Biochemist: The target is a transcriptional regulator from an unclassified Streptomyces, possibly just one domain of it, and the binder is a nanobody.
Target sequence: MNATLASLDAPLRVLRIFAAEFPHLPAPCVRVTTIWPDRLELAFHDDLAAFESWREALDIAPESVSHDVQNGGRTHRLETEVDHAGARLKLVGYTRIPTVDDARSWVGAAS
Starting nanobody: QVQLQESGGGLVQAGGSLRLSCAASGNISSLLVMGWYRQAPGKEREFVAAIDFAGRTLYADSVKGRFTISRDNAKNTVYLQMNSLKPEDTAVYYCASVDLNYWGQGTQVTVSS

Predicted structure:
């Protein structure tokens, strides 16, 4: 059926609770959408330490964190999804794999 | 704070096998994803394999079916079993903690014809 603003109540309520309980944690990029109206997504870009801080604070098991590799192996994505206080909570983190020093060395070494 | 030490490299004939090990020490409470990378002379460092905390694995296309990554969380150790080795697998192999961005110093693997 069509989503109304009331259908977003769970993720918005959970976000407000997090703002009250974890004011010192690194701020995520937050996503709430009518496509998945019960989902609260917290995203972390090039800051997997922030992802870990939130995972630990929320007591999410490390075994639940899945991993994917993108962009020819240069980008890793970590994610986990759990039910929390009536919402579907998704944490997702991205980081690039350091290859810069090796690429720069090729020019110098080839001579 | 985390130290990674690779071992198990060496010289092997094409078609042979080697098993690499990577021991992690120090403050290691959050090794969610461990991986292997390799770098051949004159080339960029490339992804080989990764394993998450639950043991789920990912492989580069060039090594699928020949290499197997595994981990022992109790020992904080990651392994790379390399079978059916080819000369193009010749490289320095690096162990890494992907989520913490720590790297080992590398171990040389040389595959001769």
């Amino acid at each position: 059926m069509n989503a109304t603003l009331a259908s977003l109540d769970a993720p918005l309520r959970v976000l407000r609770i997090f703002a009250a309980e974890f004011p010192h944690l690194p701020a995520p990029c937050v996503r709430v959408t009518t496509i998945w109206p019960d989902r609260l997504e917290l995203a972390f870009h090039d800051d997997l330490a922030a992802f870990e801080s939130w995972r630990e604070a929320l007591d999410i098991a490390p075994e639940s964190v899945s991993h994917d590799v993108q962009n020819g192996g240069r980008t890793h994505r970590l994610e986990t999804e759990v039910d929390h206080a009536g919402a579907r909570l998704k944490l997702v983190g991205y980081t690039r794999i350091p290859t810069v020093d090796d690429a720069r060395s090729w020019v110098g070494a080839a001579s | 704070q985390v130290q990674l030490q690779e071992s198990g490299g060496g010289l092997v004939q094409a078609g042979g096998s080697l098993r690499l090990s990577c021991a992690a020490s120090g403050n290691i409470s959050s090794l969610l994803v461990m991986g292997w990378y390799r770098q051949a002379p004159g080339k960029e460092r490339e992804f080989v394999a990764a394993i998450d905390f639950a043991g789920r694995t990912l492989y580069a296309d060039s090594v699928k079916g020949r290499f197997t990554i595994s981990r022992d969380n109790a020992k904080n150790t990651v392994y790379l079993q390399m079978n059916s080795l080819k000369p193009e697998d010749t490289a320095v192999y690096y162990c890494a903690s992907v989520d913490l961005n720590y790297w080992g110093q590398g171990t040389q693997v040389t595959v001769s014809s």
Every structure and binding effect we discuss is a computer prediction; none has been measured at the bench. The parent is always the best design so far, which for now is the starting one. Is D52I + V98I a favourable change for binding? Asp52 is in CDR2 and Val98 in CDR3.

Structural biologist: No, it is predicted to be unfavourable, so the starting design remains the parent. There, Asp52 only grazes the target's Val65, Ser66 and His67, while Val98 packs against the target's His76. The model finds no reliable placement for the variant, so contacts can't explain the drop or divide the blame.

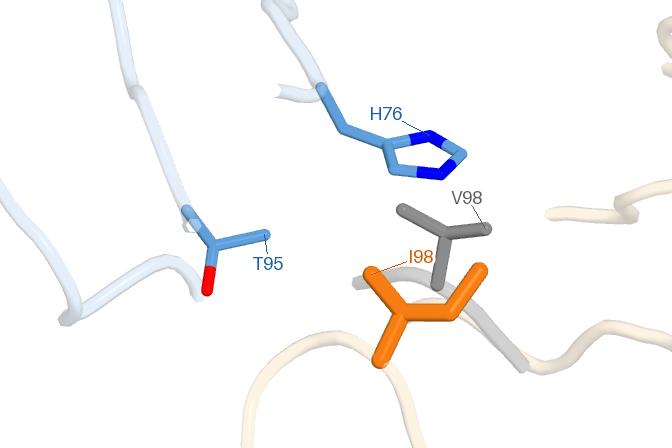
Close-up of V98I, with the old side chain in gray, the new one in orange and the target's His76 and Thr95 in blue. Dashes in these pictures mark polar contacts in a single prediction; a bond that most other predictions lack is treated as absent in the text.

Biochemist: True or false: compared with the parent, D52Y + F53N + L58Y changes binding very little? All three sit in CDR2.

Structural biologist: False; binding is predicted to deteriorate, and the parent stays. In the parent, Phe53 lies against the target's Pro62 and Glu63, and Leu58 covers its His67, Asp68 and Val69. Again the variant has no trustworthy pose, so we can't tell which of the three changes hurts.

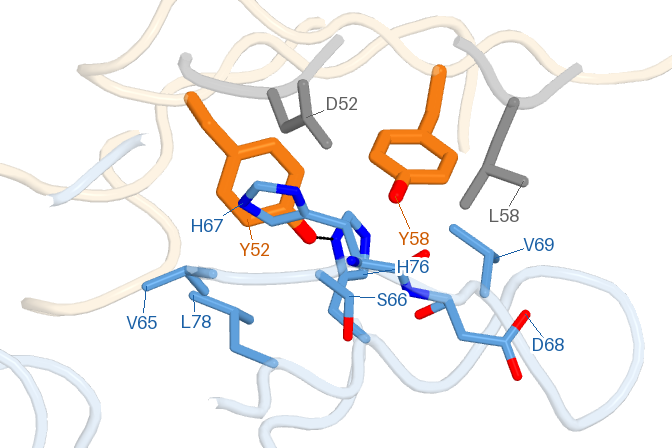
Close-up of L58Y and D52Y with the target's Val65, Ser66, His67, Asp68, Val69, His76 and Leu78.

Biochemist: Does D52I + F53Y + L58N, at the same three positions, show enhanced affinity over the parent?

Structural biologist: Yes, its predicted affinity is far higher, and it becomes the new parent. Ile52 now packs on the target's His67 and Leu78. Tyr53 keeps Pro62 and adds hydrogen bonds to Glu52 and Arg55. Asn58 hydrogen-bonds to His67, both side chain and backbone, and still touches Val69. The likely gain is a better match: a greasy residue beside Leu78, polar ones beside polar partners. The pose also shifts, with the binder's Val33 moving from His67 to His76, so no single change earns the credit.

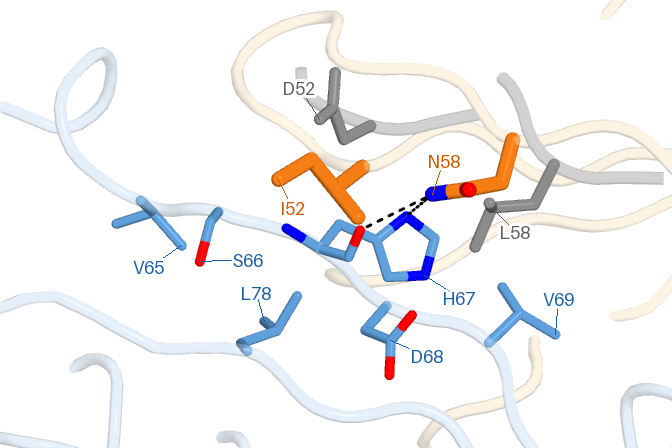
Close-up of L58N and D52I with the target's Val65, Ser66, His67, Asp68, Val69 and Leu78.

Biochemist: Does I52N + R56N strengthen or weaken the complex? Arg56 is also in CDR2.

Structural biologist: It weakens it greatly, by prediction, so the parent is unchanged. The parent's Arg56 reaches the backbone of the target's Glu63 and Val65 with hydrogen bonds; Asn56 holds nothing steadily, probably because it is shorter. Asn52 gains a hydrogen bond to Val65's backbone but loses Leu78. The binder's Asn58 also loses its contacts with His67's backbone and its packing there. The two changes aren't separated.

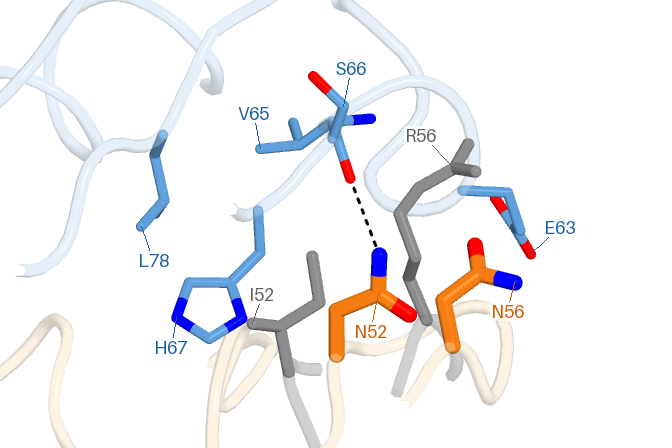
Close-up of I52N and R56N with the target's Glu63, Val65, Ser66, His67 and Leu78.

Biochemist: Could you say whether A50N + N58L + N101L is favourable? Ala50 is in CDR2 and Asn101 in CDR3.

Structural biologist: Unfavourable, and by a large predicted margin; the parent holds. Ala50 lies lightly near the target's His67 and His76, Asn58 hydrogen-bonds to His67, and Asn101 packs on Pro98. Leu58 can't form side-chain hydrogen bonds, which may be part of the loss. With no dependable pose for the variant, that remains a guess.

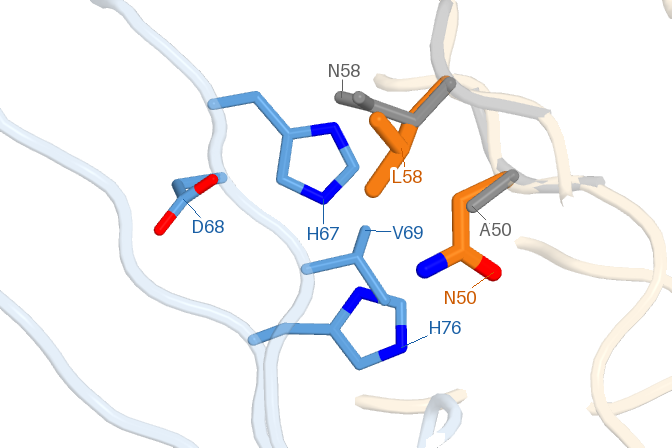
Close-up of N58L and A50N, the variant laid onto the earlier design's pose, with the target's His67, Asp68, Val69 and His76.

Biochemist: True or false: A50N + A54L, both in CDR2, leaves binding about where the parent has it?

Structural biologist: False; the prediction is much weaker binding, and the parent stays. Ala54 sits at the edge of the target's Pro62 and Glu63 with little contact. Both replacements are larger than alanine, so crowding is possible, but the model offers no settled pose to confirm it.

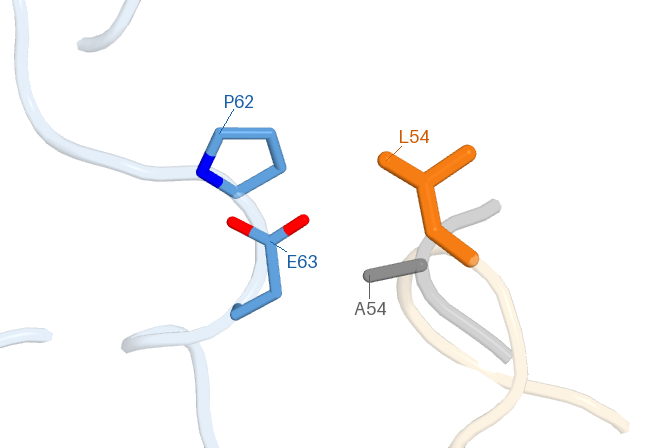
Close-up of A54L, the variant laid onto the earlier design's pose, with the target's Pro62 and Glu63.

Biochemist: Does A50Q + N58P show enhanced affinity over the parent?

Structural biologist: No, predicted affinity is far lower, and nothing is carried forward. Proline at 58 cannot replace the hydrogen bonds that Asn58's side chain makes to the target's His67, a plausible reason for the loss. Gln50 is also much bigger than Ala50. The variant's pose is too uncertain to weigh one against the other.

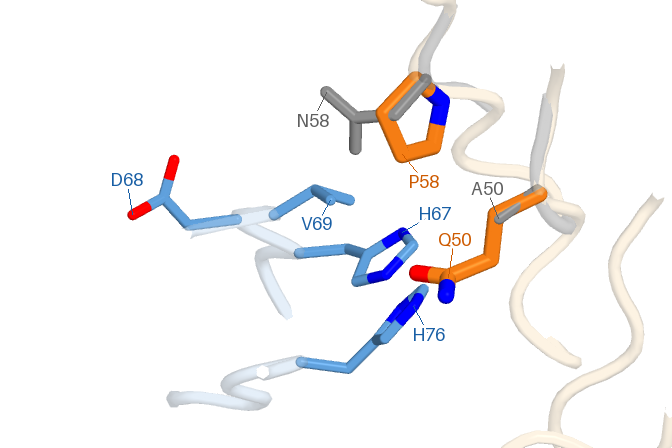
Close-up of N58P and A50Q, the variant laid onto the earlier design's pose, with the target's His67, Asp68, Val69 and His76.

Biochemist: Does L32I + A54N strengthen or weaken the complex? Leu32 is in CDR1.

Structural biologist: It strengthens it, by prediction, and becomes the new parent. Ile32 keeps Leu32's packing on the target's Leu48 and Glu52. Asn54 does something new: its side chain hydrogen-bonds to the backbone of Pro62 and Val65, where Ala54 had nothing to offer. That polar gain is the likelier reason, though the changes were only modelled together. The binder's Asp99, in CDR3, also comes to rest on Thr95.

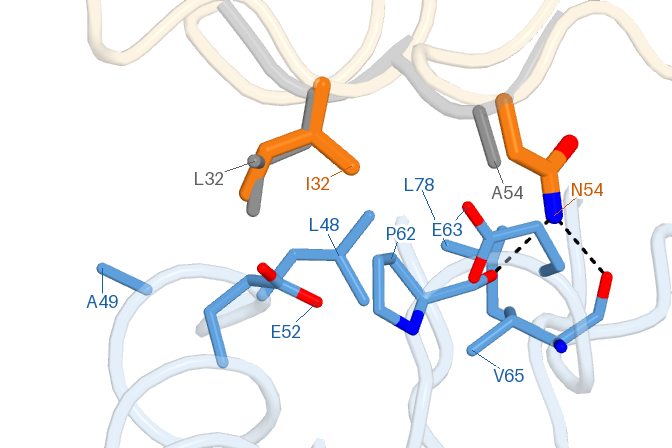
Close-up of L32I and A54N with the target's Leu48, Ala49, Glu52, Pro62, Glu63, Val65 and Leu78.

Biochemist: Is Y53Q + N54H + N58W, all in CDR2, a favourable change?

Structural biologist: No, the model puts it far below the parent, which stays. Three hydrogen-bonding residues are replaced at once: Tyr53 on the target's Glu52 and Arg55, Asn54 on the backbone of Pro62 and Val65, and Asn58 on His67. Trp58 is also much larger than Asn58. No firm pose emerges, so the contacts can't show which replacement matters most.

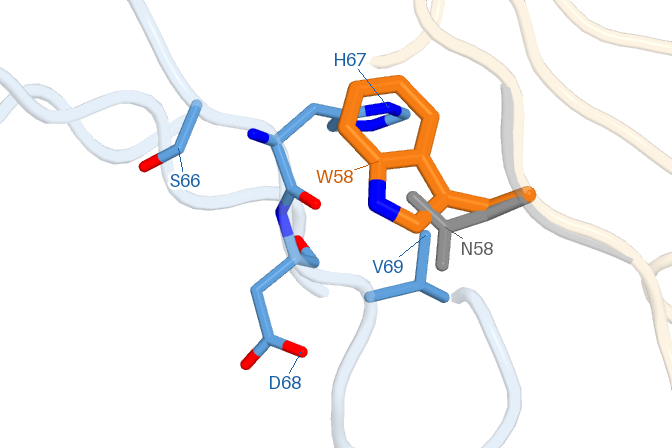
Close-up of N58W, the variant laid onto the earlier design's pose, with the target's Ser66, His67, Asp68 and Val69.

Biochemist: True or false: A50S + R56D changes binding very little?

Structural biologist: False; binding is predicted to deteriorate badly, and the parent is kept. Arg56 loses its hydrogen bonds to the backbone of the target's Glu63 and Val65, and Asp56 finds no steady partner. A shorter, negative side chain near Glu63 is a poor substitute, which probably contributes. Ser50 still makes only light contact. The pose shifts too, and the binder's Ile52 loses Leu78.

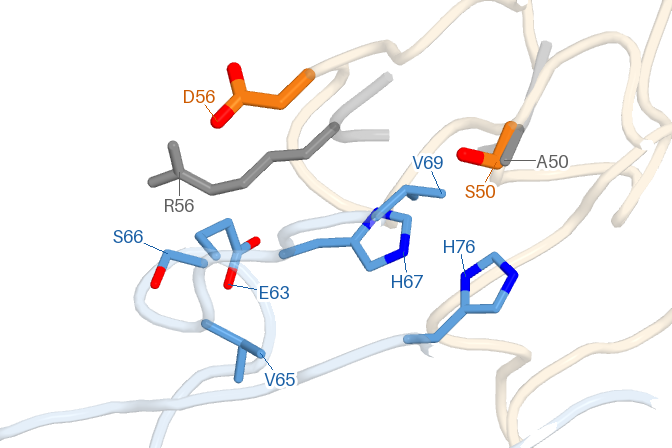
Close-up of R56D and A50S with the target's Glu63, Val65, Ser66, His67, Val69 and His76.

Biochemist: Does I32L + I52L + Y53K show enhanced affinity over the parent?

Structural biologist: No, it is predicted to be greatly diminished, so the parent stands. Leu32 keeps the target's Leu48 and Glu52 and adds Leu78, and Leu52 keeps His67 and Leu78. The visible loss is at 53: Lys53 has no steady contact, where Tyr53 bonded to Glu52 and Arg55 and packed on Pro62. Losing the aromatic ring and its hydroxyl is the likeliest cause, though not an isolated one.

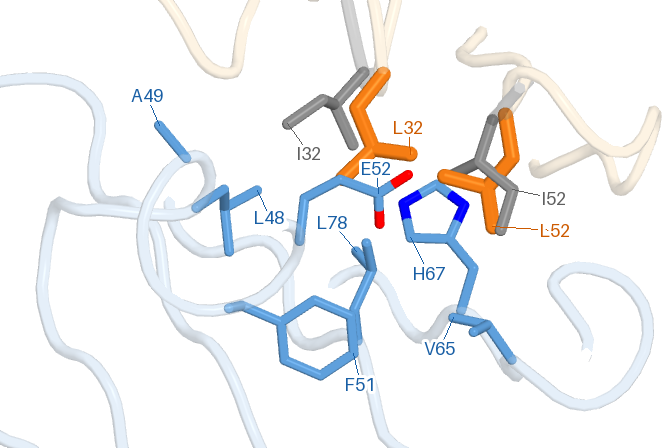
Close-up of I32L and I52L with the target's Leu48, Ala49, Phe51, Glu52, Val65, His67 and Leu78.

Biochemist: Does I52T + D99N strengthen or weaken the complex?

Structural biologist: It weakens it severely, by prediction; the parent remains. Thr52 still touches the target's His67 but not Leu78, as might be expected of a smaller, more polar side chain. Asn99 keeps Leu48, loses Thr95 and gains a backbone-to-backbone hydrogen bond with Ala49. The pose moves, costing Tyr53 its hydrogen bond to Glu52, so the blame can't be assigned to one change.

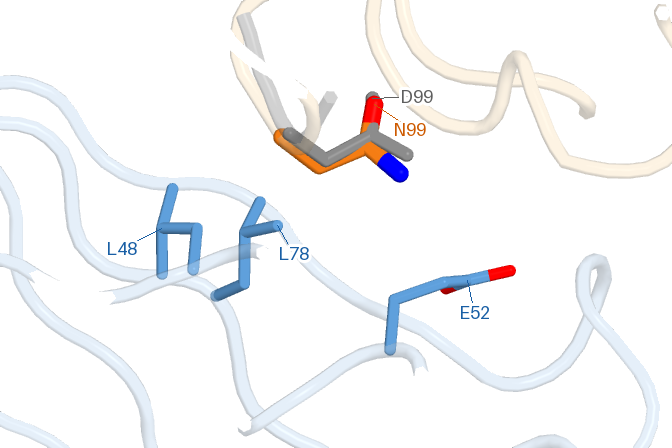
Close-up of D99N, the old binder laid onto the new pose, with the target's Leu48, Glu52 and Leu78.

Biochemist: Could you say whether Y53D + N54S is favourable?

Structural biologist: Unfavourable, according to the model, and the parent stays. Asp53 gives up Tyr53's hydrogen bonds and sits near the target's Glu52, where two negative charges should repel. Ser54 packs on Pro62 but no longer bonds to the backbone of Pro62 and Val65. Either change could account for the drop.

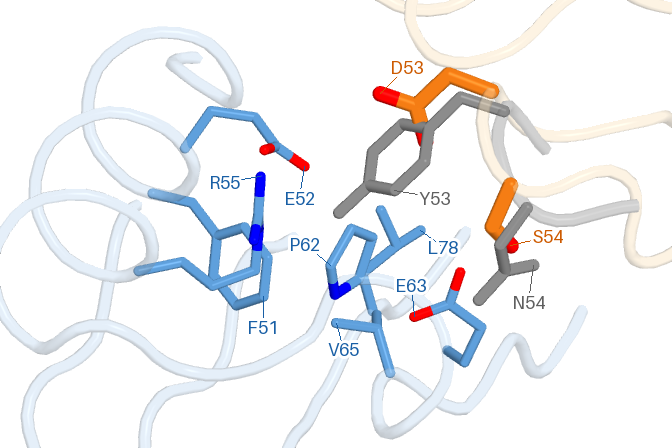
Close-up of Y53D and N54S with the target's Phe51, Glu52, Arg55, Pro62, Glu63, Val65 and Leu78.

Biochemist: True or false: I52G + N54Q makes little difference to binding?

Structural biologist: False; predicted binding falls sharply, and the parent is retained. Gly52 has no side chain to pack on the target's Leu78, a likely cost, and only brushes His67. Gln54 swaps Asn54's bonds to the backbone of Pro62 and Val65 for one to the backbone of Glu63. The whole pose shifts as well, so the two effects are tangled.

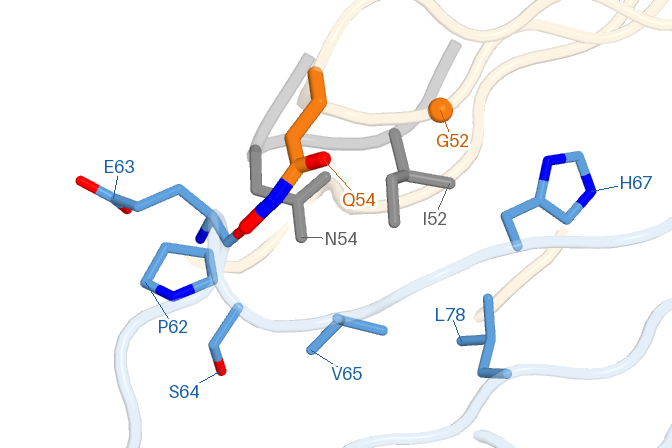
Close-up of N54Q and I52G with the target's Pro62, Glu63, Ser64, Val65, His67 and Leu78.

Biochemist: Does N54A + N58E show enhanced affinity over the parent?

Structural biologist: No, the computed affinity is much reduced, and the parent stays. Ala54 loses both backbone hydrogen bonds and merely packs on the target's Glu63. Glu58 loses His67 and lies near Asp68, a probable repulsion between like charges. Both sites get worse together, so their shares are unknown.

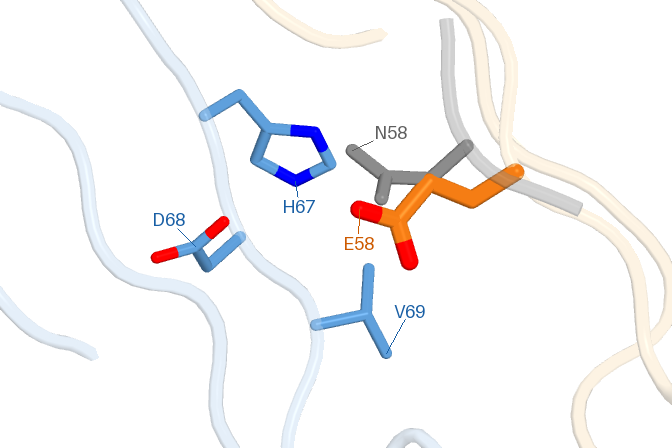
Close-up of N58E with the target's His67, Asp68 and Val69.

Biochemist: Does I52Y + N101R strengthen or weaken the complex?

Structural biologist: It weakens it markedly, by prediction, so the parent is unchanged. Tyr52 looks good in isolation: it keeps the target's His67 and Leu78 and adds a hydrogen bond to His76. But the pose shifts, and the binder's Val33 loses His76 while Asn54 loses Val65. The bulkier ring may force that shift. Arg101 also gives up Asn101's packing on Pro98, so it may share the blame.

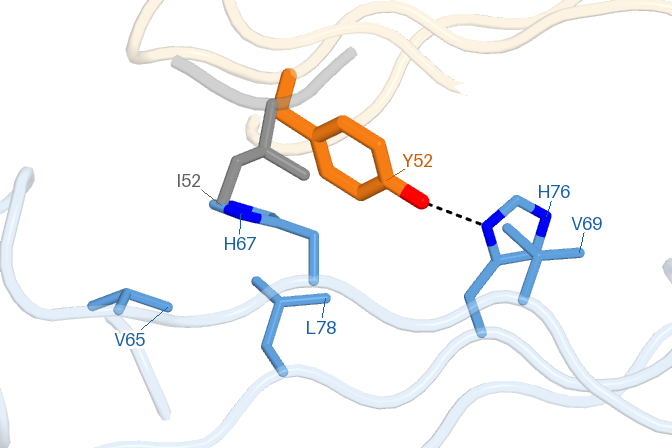
Close-up of I52Y with the target's Val65, His67, Val69, His76 and Leu78.

Biochemist: That was the last variant. Which design is best overall?

Structural biologist: The parent set by L32I + A54N, which also carries D52I + F53Y + L58N. It is predicted to bind far better than the starting design.
Final nanobody: QVQLQESGGGLVQAGGSLRLSCAASGNISSLIVMGWYRQAPGKEREFVAAIIYNGRTNYADSVKGRFTISRDNAKNTVYLQMNSLKPEDTAVYYCASVDLNYWGQGTQVTVSS

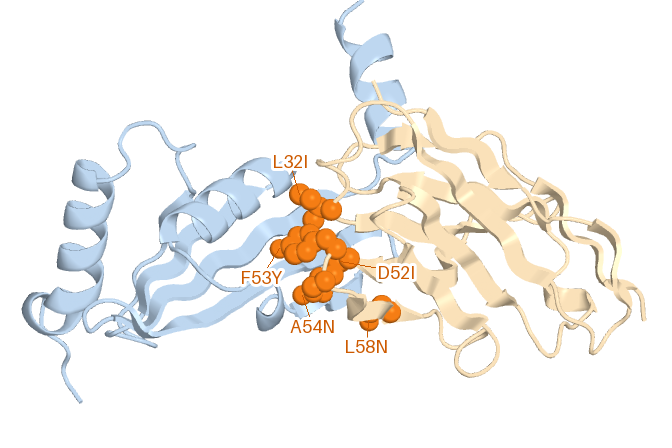
The whole final complex, with the target in pale blue, the binder in pale orange and the side chains that differ from the start as orange spheres.

Biochemist: So what does this target want from a binder?

Structural biologist: The predictions favor a CDR2 that mixes one greasy contact with several precise polar ones. Position 52 suits isoleucine, packed on the target's His67 and Leu78; Asn, Thr, Gly and Tyr all appear in losing variants. Leucine keeps the same contacts, so its failure alongside Y53K says little against it. Position 53 wants tyrosine, for Glu52, Arg55 and Pro62, and an acid there faces Glu52. Position 54 wants asparagine, whose side chain reaches the backbone of Pro62 and Val65; Ala, Ser and Gln don't reproduce that pair of bonds. Position 56 wants the long arginine, and position 58 an asparagine for His67, not an acid beside Asp68.

Around that core, a branched greasy residue at 32 suits Leu48, and Val98 and Asn101 are best left alone, as is the small Ala50. Nearly all these changes were modelled in company, so each preference is a lead to test singly, not a settled rule.